Q: The target is Cupin from Streptomyces caatingaensis, and the binder is a nanobody. What are the two sequences, and where do they meet?

A: Both are numbered sequentially along the chain shown.
Target: MALRDVAANRRRGGEMQVLLSPKTVGCATGFFGQLTLTPGEFVSEHYHPYSEEYLFVIEGALKVRLNGEQEVELAVGEGIVVPIGVRHRVTHSGSVRARAVFQLAPLAPRPDLGHVDTEPAPRAAEPVPDVGGTR
Starting binder: QVQLQESGGGLVQAGGSLRLSCAASGSVSSIQRTGWYRQAPGKLRELVAAIGSDGETLYADSVKGRFTISRDNAKNTVYLQMNSLKAEDTAVYYCNALVSSRYGFDQYWGQGTQVTVSS

Here is the predicted structure of the unmutated complex.
């Protein structure tokens, strides 16, 4: 799968492309993709009730706010794990485009159960990403 | 380093109650969240409840209204009061602590305590 073949999801902000998932490649345990943020953009606060999230910065810099308290800056070559149930909000940092790869595992029972918003999503009418997989 | 010791598990009849305790020792002032997870055989580990250093609580939908998480800061102990227990609550319950690090959290786990709910 290539990023150019995957539509971006913008529901919580930024551009999320789920590249590797049960839907795209038939994998069983998780999904993997890329987040892109430009200056002024953010990913609205949410948590994952079933999954840990791994985030690794490949371009630019991001800030991750955890549980409304701790802020962590990540530059190229730095990563974070977001534990199950930890609220997180991702903001762009710096002056250039930021890109990070992300992975979530294990899968939620259904894709629509994989995320819980804790602030209004910027584009709440857009569906959550359909990562596929069945329970 | 943080060490976690669970207690309070056991066998209980459906509709009954148990209270789990998680006593923390070591660098306890650095804990940002303490939580309870559970895992039944052949099932995914799931978050049950958590309480943050700010007092904010989080509950899984399956336990809302039945379980209550609380903290006693003087004893560095977090409690899970489990009421109206059901057979599906049968699992090993693990205490988990999140400790701030430069790049997020280090996680610490207890050894787990078995809860068995009989009909």
């Amino acid at each position: 799968m290539a990023l150019r073949d995957v539509a971006a999801n913008r529901r919580r902000g930024g551009e999320m492309q789920v590249l590797l998932s049960p839907k795209t490649v038939g994998c069983a345990t998780g999904f993997f993709g890329q987040l892109t943020l430009t200056p002024g953009e953010f990913v609205s606060e949410h948590y994952h009730p079933y999954s840990e999230e791994y985030l690794f910065v490949i371009e630019g810099a991001l800030k991750v706010r955890l549980n409304g308290e701790q802020e962590v800056e990540l530059a190229v070559g730095e990563g974070i794990v977001v534990p199950i149930g930890v609220r997180h909000r991702v903001t762009h940092s710096g002056s250039v485009r930021a890109r990070a790869v992300f992975q979530l595992a294990p899968l939620a029972p259904r894709p629509d159960l994989g995320h819980v918003d804790t602030e209004p999503a910027p584009r709440a009418a857009e569906p959550v990403p359909d990562v596929g997989g069945t329970r | 380093q943080v060490q976690l010791q669970e207690s309070g598990g056991g066998l209980v009849q459906a509709g009954g109650s148990l209270r789990l305790s998680c006593a923390a020792s070591g660098s306890v002032s650095s804990i940002q969240r303490t939580g309870w997870y559970r895992q039944a055989p052949g099932k995914l580990r799931e978050l049950v409840a958590a309480i943050g250093s700010d007092g904010e609580t989080l509950y899984a939908d399956s336990v809302k209204g039945r379980f209550t998480i609380s903290r006693d800061n003087a004893k560095n102990t977090v409690y899970l009061q489990m009421n109206s227990l059901k057979a599906e609550d049968t699992a090993v319950y693990y205490c988990n602590a999140l400790v701030s690090s430069r790049y997020g959290f280090d996680q610490y786990w207890g050894q787990g305590t078995q809860v068995t709910v009989s009909s």
The target's site mixes strand residues, such as L66, E69, Q70, V72 and E78, with loop residues, such as Y47, P83, I84, G85 and R87. In the starting binder, R33 in CDR1 hydrogen-bonds to the backbone of I84. In CDR2, E56 forms a salt bridge with R87, L58 packs against Y47 and G85, and D54 sits near E69, which has the same charge. In CDR3, S100, S101 and G104 all hydrogen-bond to Q70, while F105 rests on L66, P83 and V86. Nothing here comes from the lab: the structures are computed, and each swap is judged by how a structure prediction model rates the interface.

Q: Start with F105 in CDR3, which sits among L66, P83 and V86. What does F to W at position 105 do?

A: This candidate is less likely to bind, by the model. Phenylalanine packs on all three target residues, whereas the model can't settle on a position for the tryptophan. The larger ring system may be too bulky for this nonpolar patch. The starting design remains the running best.

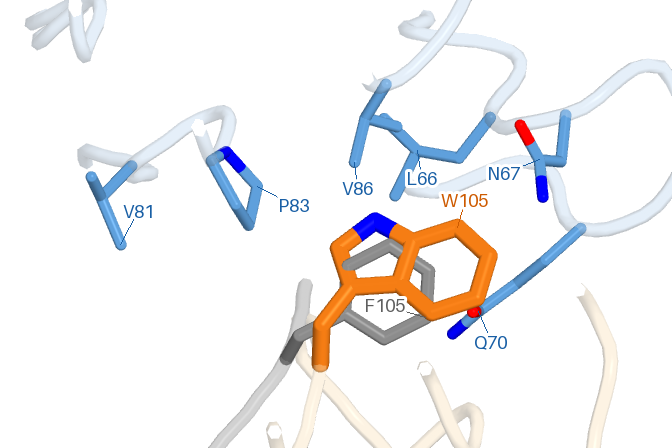
Swap F to W at position 105, near target residues L66, P83 and V86, with the old side chain in gray, the new one in orange and the target in blue. In every panel, a dashed line is a polar contact in that particular model; the discussion ignores those that don't recur across predictions.

Q: What about a triple candidate: L to P at position 58 in CDR2, with G to L at position 104 and F to L at position 105 in CDR3?

A: It ranks worse than the running best. None of the three new residues gets a dependable placement. The old ones had L58 on Y47 and G85, the backbone of G104 bonded to Q70, and F105 in its nonpolar patch. Proline's rigidity and the bulk added at 104 are both plausible culprits, but the trio can't be untangled. The starting design stays.

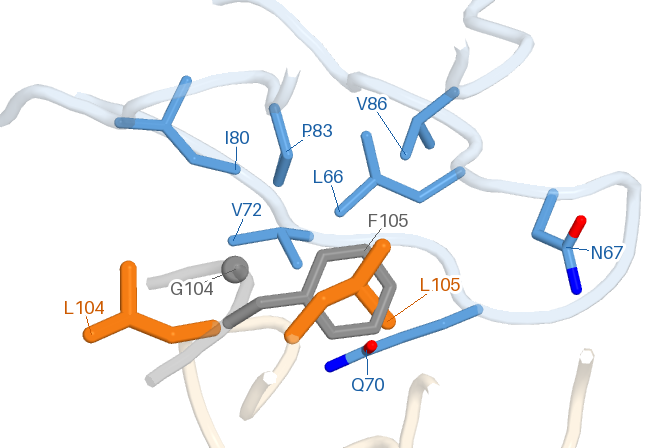
Swaps G to L at position 104 and F to L at position 105, near target residues L66, Q70, P83 and V86.

Q: And F to L at position 105 by itself?

A: That swap is predicted to be helpful, and it is carried forward. Leucine still packs on L66, P83 and V86, so a smaller nonpolar side chain seems to suit the patch. The surroundings shift too: Q32 now hydrogen-bonds to N67 and Q70 and L44 reaches Y50, while R33 loses its bond to the backbone of I84. The contacts don't show which change matters most.

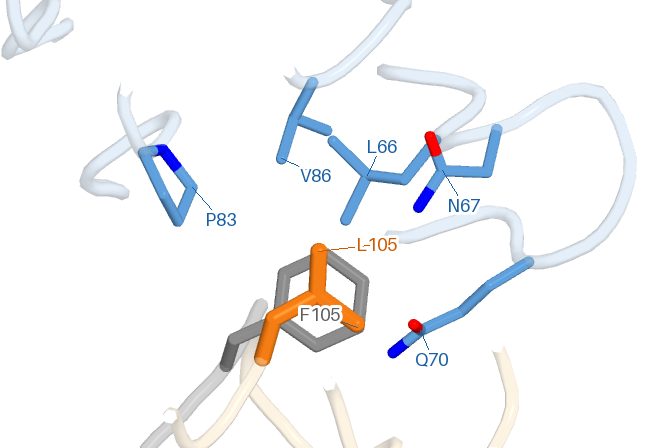
Swap F to L at position 105, near target residues L66, P83 and V86.

Q: In the running best, Y103 in CDR3 only grazes V72 and I80. What follows from Y to D at position 103?

A: The model expects weaker binding, so the swap is dropped. Aspartate makes the same slight contact with V72 and I80, but it puts a negative charge beside nonpolar side chains, a likely mismatch. The hydrogen bonds from Q32 and from the backbone of G104 to Q70 also disappear.

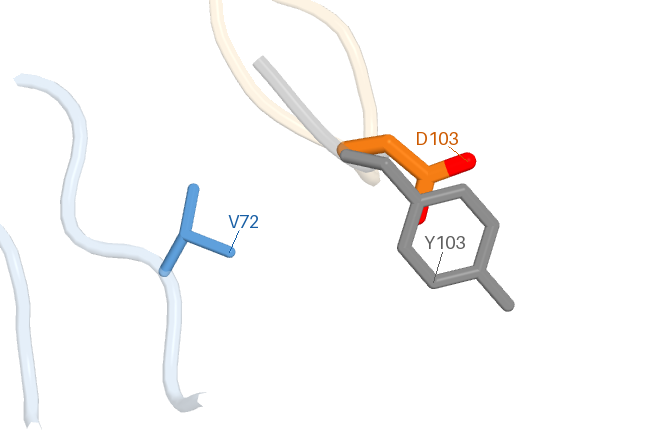
Swap Y to D at position 103, near target residue V72.

Q: S53 in CDR2 lies at the edge of E69. How does S to N at position 53 fare?

A: Worse than the running best, which is left unchanged. Serine made only a slight contact with E69, and asparagine makes no steady contact with the target at all. Being uncharged, asparagine offers the acidic E69 no opposite charge, though so small a loss of contact explains little.

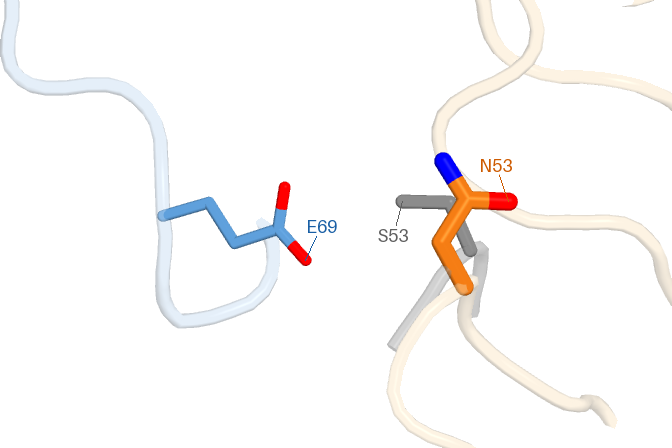
Swap S to N at position 53, near target residue E69.

Q: Back at position 103, what does Y to M do?

A: It is predicted to be harmless: the candidate ranks level with the running best, which is kept. Methionine packs on V72, where tyrosine only grazed V72 and I80. A flexible nonpolar side chain appears to be tolerated here, but the extra packing brings no predicted gain.

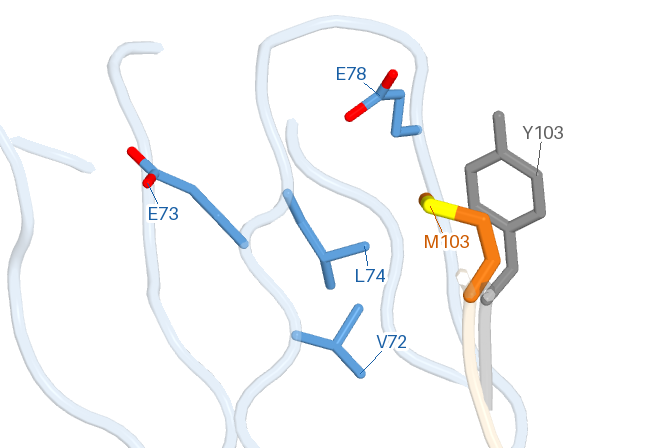
Swap Y to M at position 103, near target residues V72, E73, L74 and E78.

Q: Now three together: S to R at position 53 and E to D at position 56, both in CDR2, plus Y to M at position 103 in CDR3. What is the result?

A: The trio is more likely to bind, by the model, and becomes the running best. R53 forms a salt bridge with E69, where serine had only a slight contact. D56 keeps the salt bridge with R87 that E56 had made, and M103 packs on V72 and E78. Pairing a positive charge with E69 is the most obvious new attraction. Methionine alone made no difference, but the credit still can't be divided among the three.

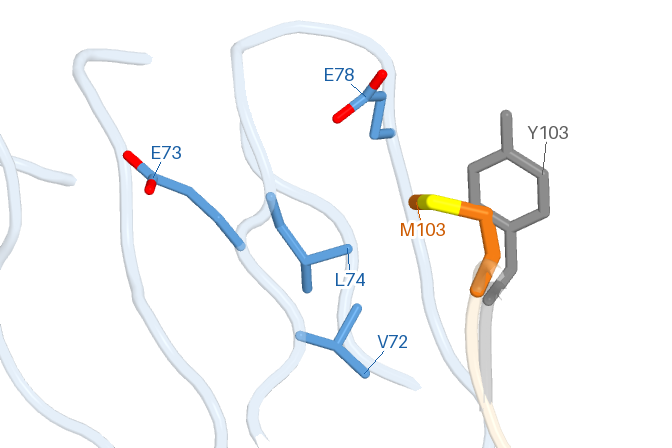
Swap Y to M at position 103, near target residues V72, E73, L74 and E78.

Q: What happens with R to K at position 33 in CDR1, R to I at position 53 in CDR2 and S to G at position 100 in CDR3?

A: This candidate is predicted to bind much more weakly, and it is set aside. K33 keeps the hydrogen bond to the backbone of G85 that R33 makes in the running best. I53, however, gives up the salt bridge with E69, and G100 gives up the hydrogen bond to Q70. Losing those two polar contacts probably hurts, though the share of each swap, lysine included, is unknown.

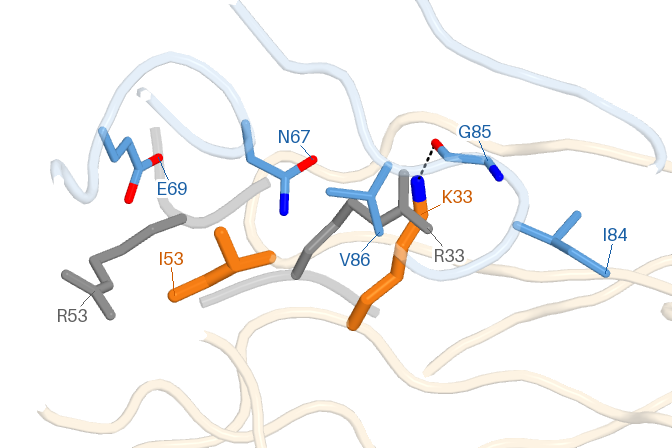
Swaps R to K at position 33 and R to I at position 53, near target residues N67, E69, I84, G85 and V86.

Q: Q32 in CDR1 hydrogen-bonds to N67 and Q70 and packs on E69. What if it goes from Q to T at position 32?

A: It ranks better and is carried forward. That is surprising from the contacts, because threonine makes neither hydrogen bond and only brushes E69. The contacts don't explain the gain; they suggest only that the glutamine's bonds weren't essential.

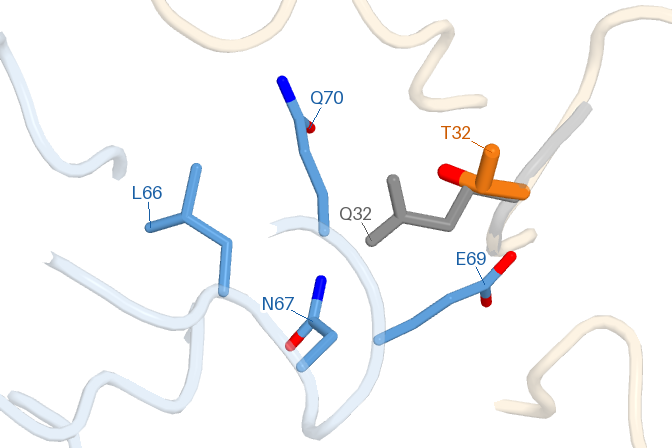
Swap Q to T at position 32, near target residues N67, E69 and Q70.

Q: Consider three CDR3 swaps: S to K at position 101, R to K at position 102 and G to I at position 104. How does that candidate do?

A: Far worse than the running best, which stands. The backbones of K101 and I104 still hydrogen-bond to Q70, as those of S101 and G104 did, and K102 touches the target only lightly, as R102 did. The one contact lost is M103 against E78. Added bulk at 101 and 104 may strain the loop, but the contacts don't establish that or single out a swap.

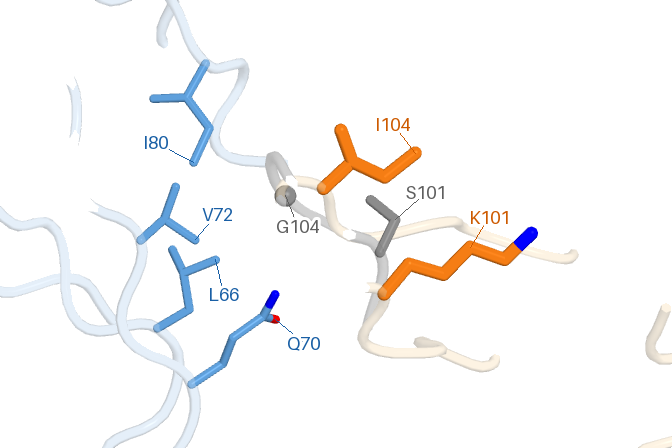
Swaps S to K at position 101 and G to I at position 104, near target residues Q70, V72 and I80.

Q: Y59 in CDR2 comes only faintly near the target's Y47. What does Y to F at position 59 change?

A: Almost nothing: the candidate ranks about the same, and the running best is kept. Phenylalanine has the same ring without the hydroxyl, and it keeps the same faint contact with Y47. That hydroxyl made no bond to the target, which fits the flat result.

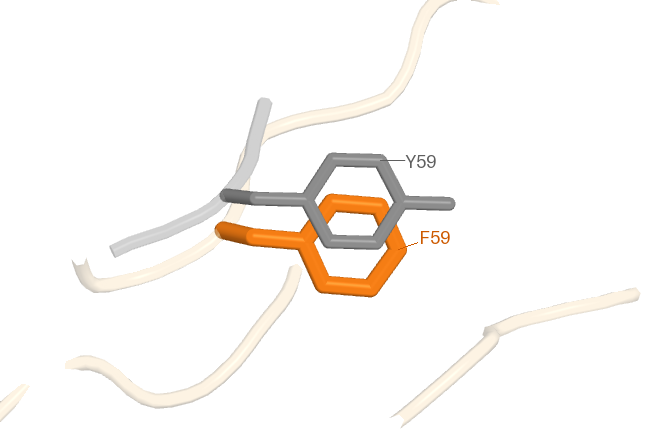
Swap Y to F at position 59, where no target residue is close enough to be drawn.

Q: What about R to S at position 33 in CDR1, with S to N at position 100 and S to G at position 101 in CDR3?

A: The combination is predicted to be strongly harmful, and it goes no further. S33 only brushes N67, so arginine's hydrogen bond to the backbone of G85 is gone. N100 packs on Q70 instead of hydrogen-bonding to it, while the backbone of G101 keeps its bond there. The salt bridge between D56 and R87 is lost as well. Serine is probably too short to replace arginine, but the three swaps can't be separated.

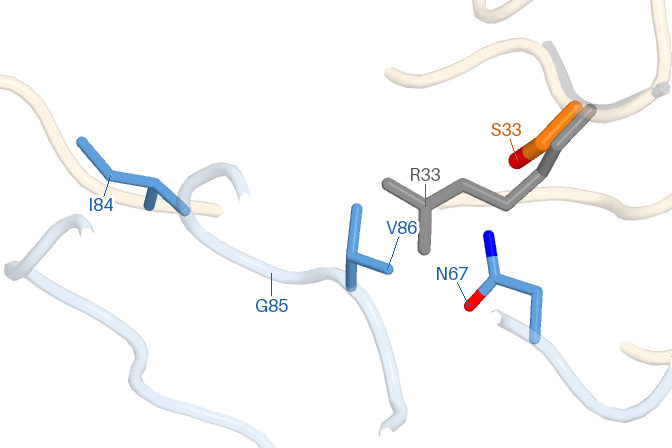
Swap R to S at position 33, near target residues N67, I84, G85 and V86.

Q: Then take position 33 alone. What does R to E do there?

A: It is much less likely to bind, by the model, so R33 stays. The model finds no reliable position for the glutamate, and the bond to the backbone of G85 is lost. Reversing the charge probably doesn't suit this spot.

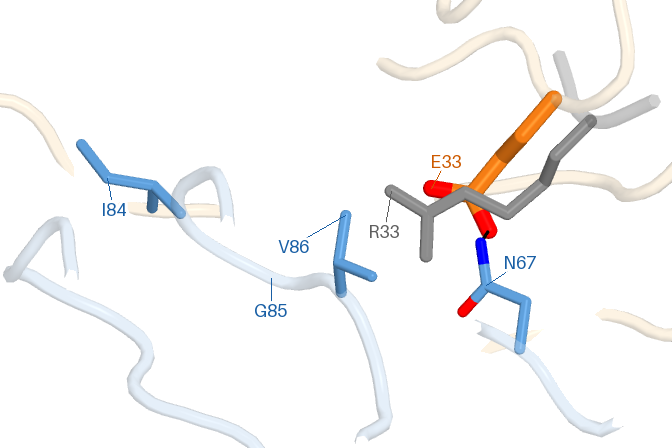
Swap R to E at position 33, near target residues N67, I84, G85 and V86.

Q: L58 in CDR2 packs on Y47 and R87. How about L to W at position 58?

A: The predicted binding is far weaker, and the running best holds. Tryptophan still packs on Y47 but trades R87 for P49. Around it, Y37 loses its hydrogen bond to the backbone of I84 and L44 loses Y50, while R33 bonds to the backbone of I84 instead of G85. The larger side chain may be shifting how the binder sits.

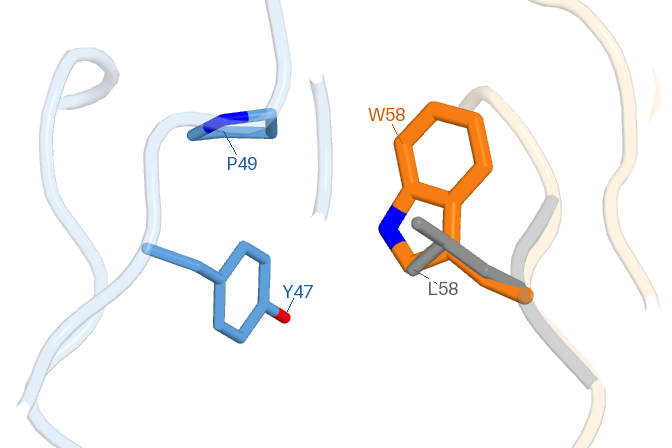
Swap L to W at position 58, near target residues Y47 and P49, with the old binder laid onto the new pose.

Q: And R to I at position 33?

A: This one also ranks far worse, so arginine is kept. Isoleucine does pack on N67 and V86, but it can't make arginine's hydrogen bond to the backbone of G85. Nonpolar contact seems a poor substitute for that polar one.

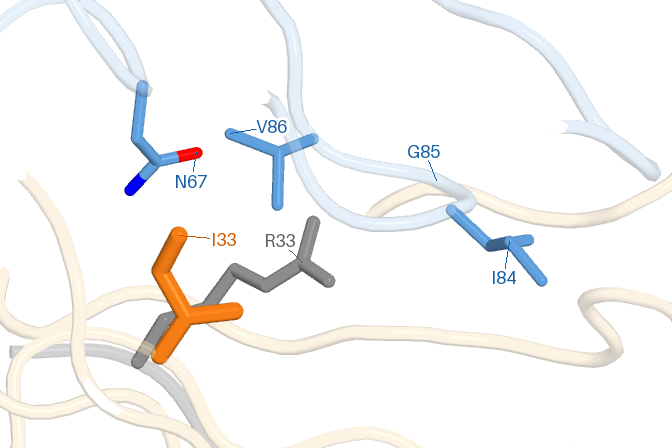
Swap R to I at position 33, near target residues N67, I84, G85 and V86.

Q: Which design comes out on top?

A: The one carrying Q32T, S53R, E56D, Y103M and F105L, which ranks far better than the starting design. Its modelled interface is only moderately confident, and whether it really binds is unknown.
Final binder: QVQLQESGGGLVQAGGSLRLSCAASGSVSSITRTGWYRQAPGKLRELVAAIGRDGDTLYADSVKGRFTISRDNAKNTVYLQMNSLKAEDTAVYYCNALVSSRMGLDQYWGQGTQVTVSS

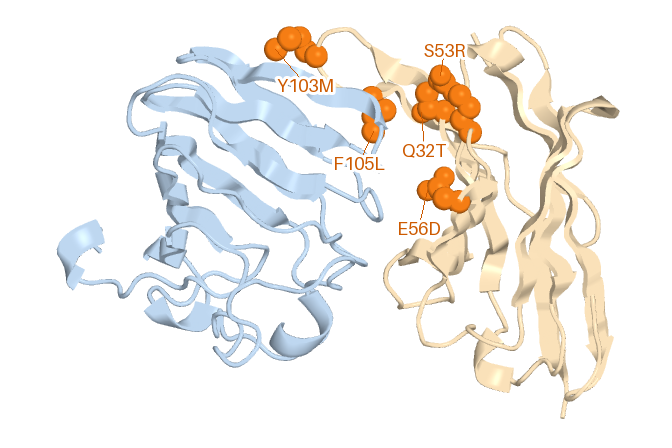
The whole final complex, with the target in pale blue, the binder in pale orange, and the side chains that differ from the start as orange spheres.

Q: So what does this target want from a binder?

A: The predictions favor arginine at position 33, bonded to the backbone of G85. Glutamate and isoleucine each ranked far worse alone, and lysine and serine did so only alongside other swaps. At position 105, they favor a mid-sized nonpolar side chain: leucine beat phenylalanine against L66, P83 and V86, and tryptophan did worse.

In CDR2, they favor leucine at 58 over tryptophan, with proline doubtful because it was tried only in a group. An arginine at 53 to meet E69 and an acidic residue at 56 to meet R87 look sensible, but their benefit was seen only in combination. Asparagine at 53 ranked worse alone.

Position 103 accepts tyrosine or methionine beside V72, but not aspartate. Threonine at 32 is favored for reasons the contacts don't reveal. Around Q70, keeping S100, S101 and G104 is the cautious choice, since every candidate that changed them ranked worse, though always with several swaps at once. Above all, avoid extra bulk at 58 and 105, and avoid giving up the arginine at 33.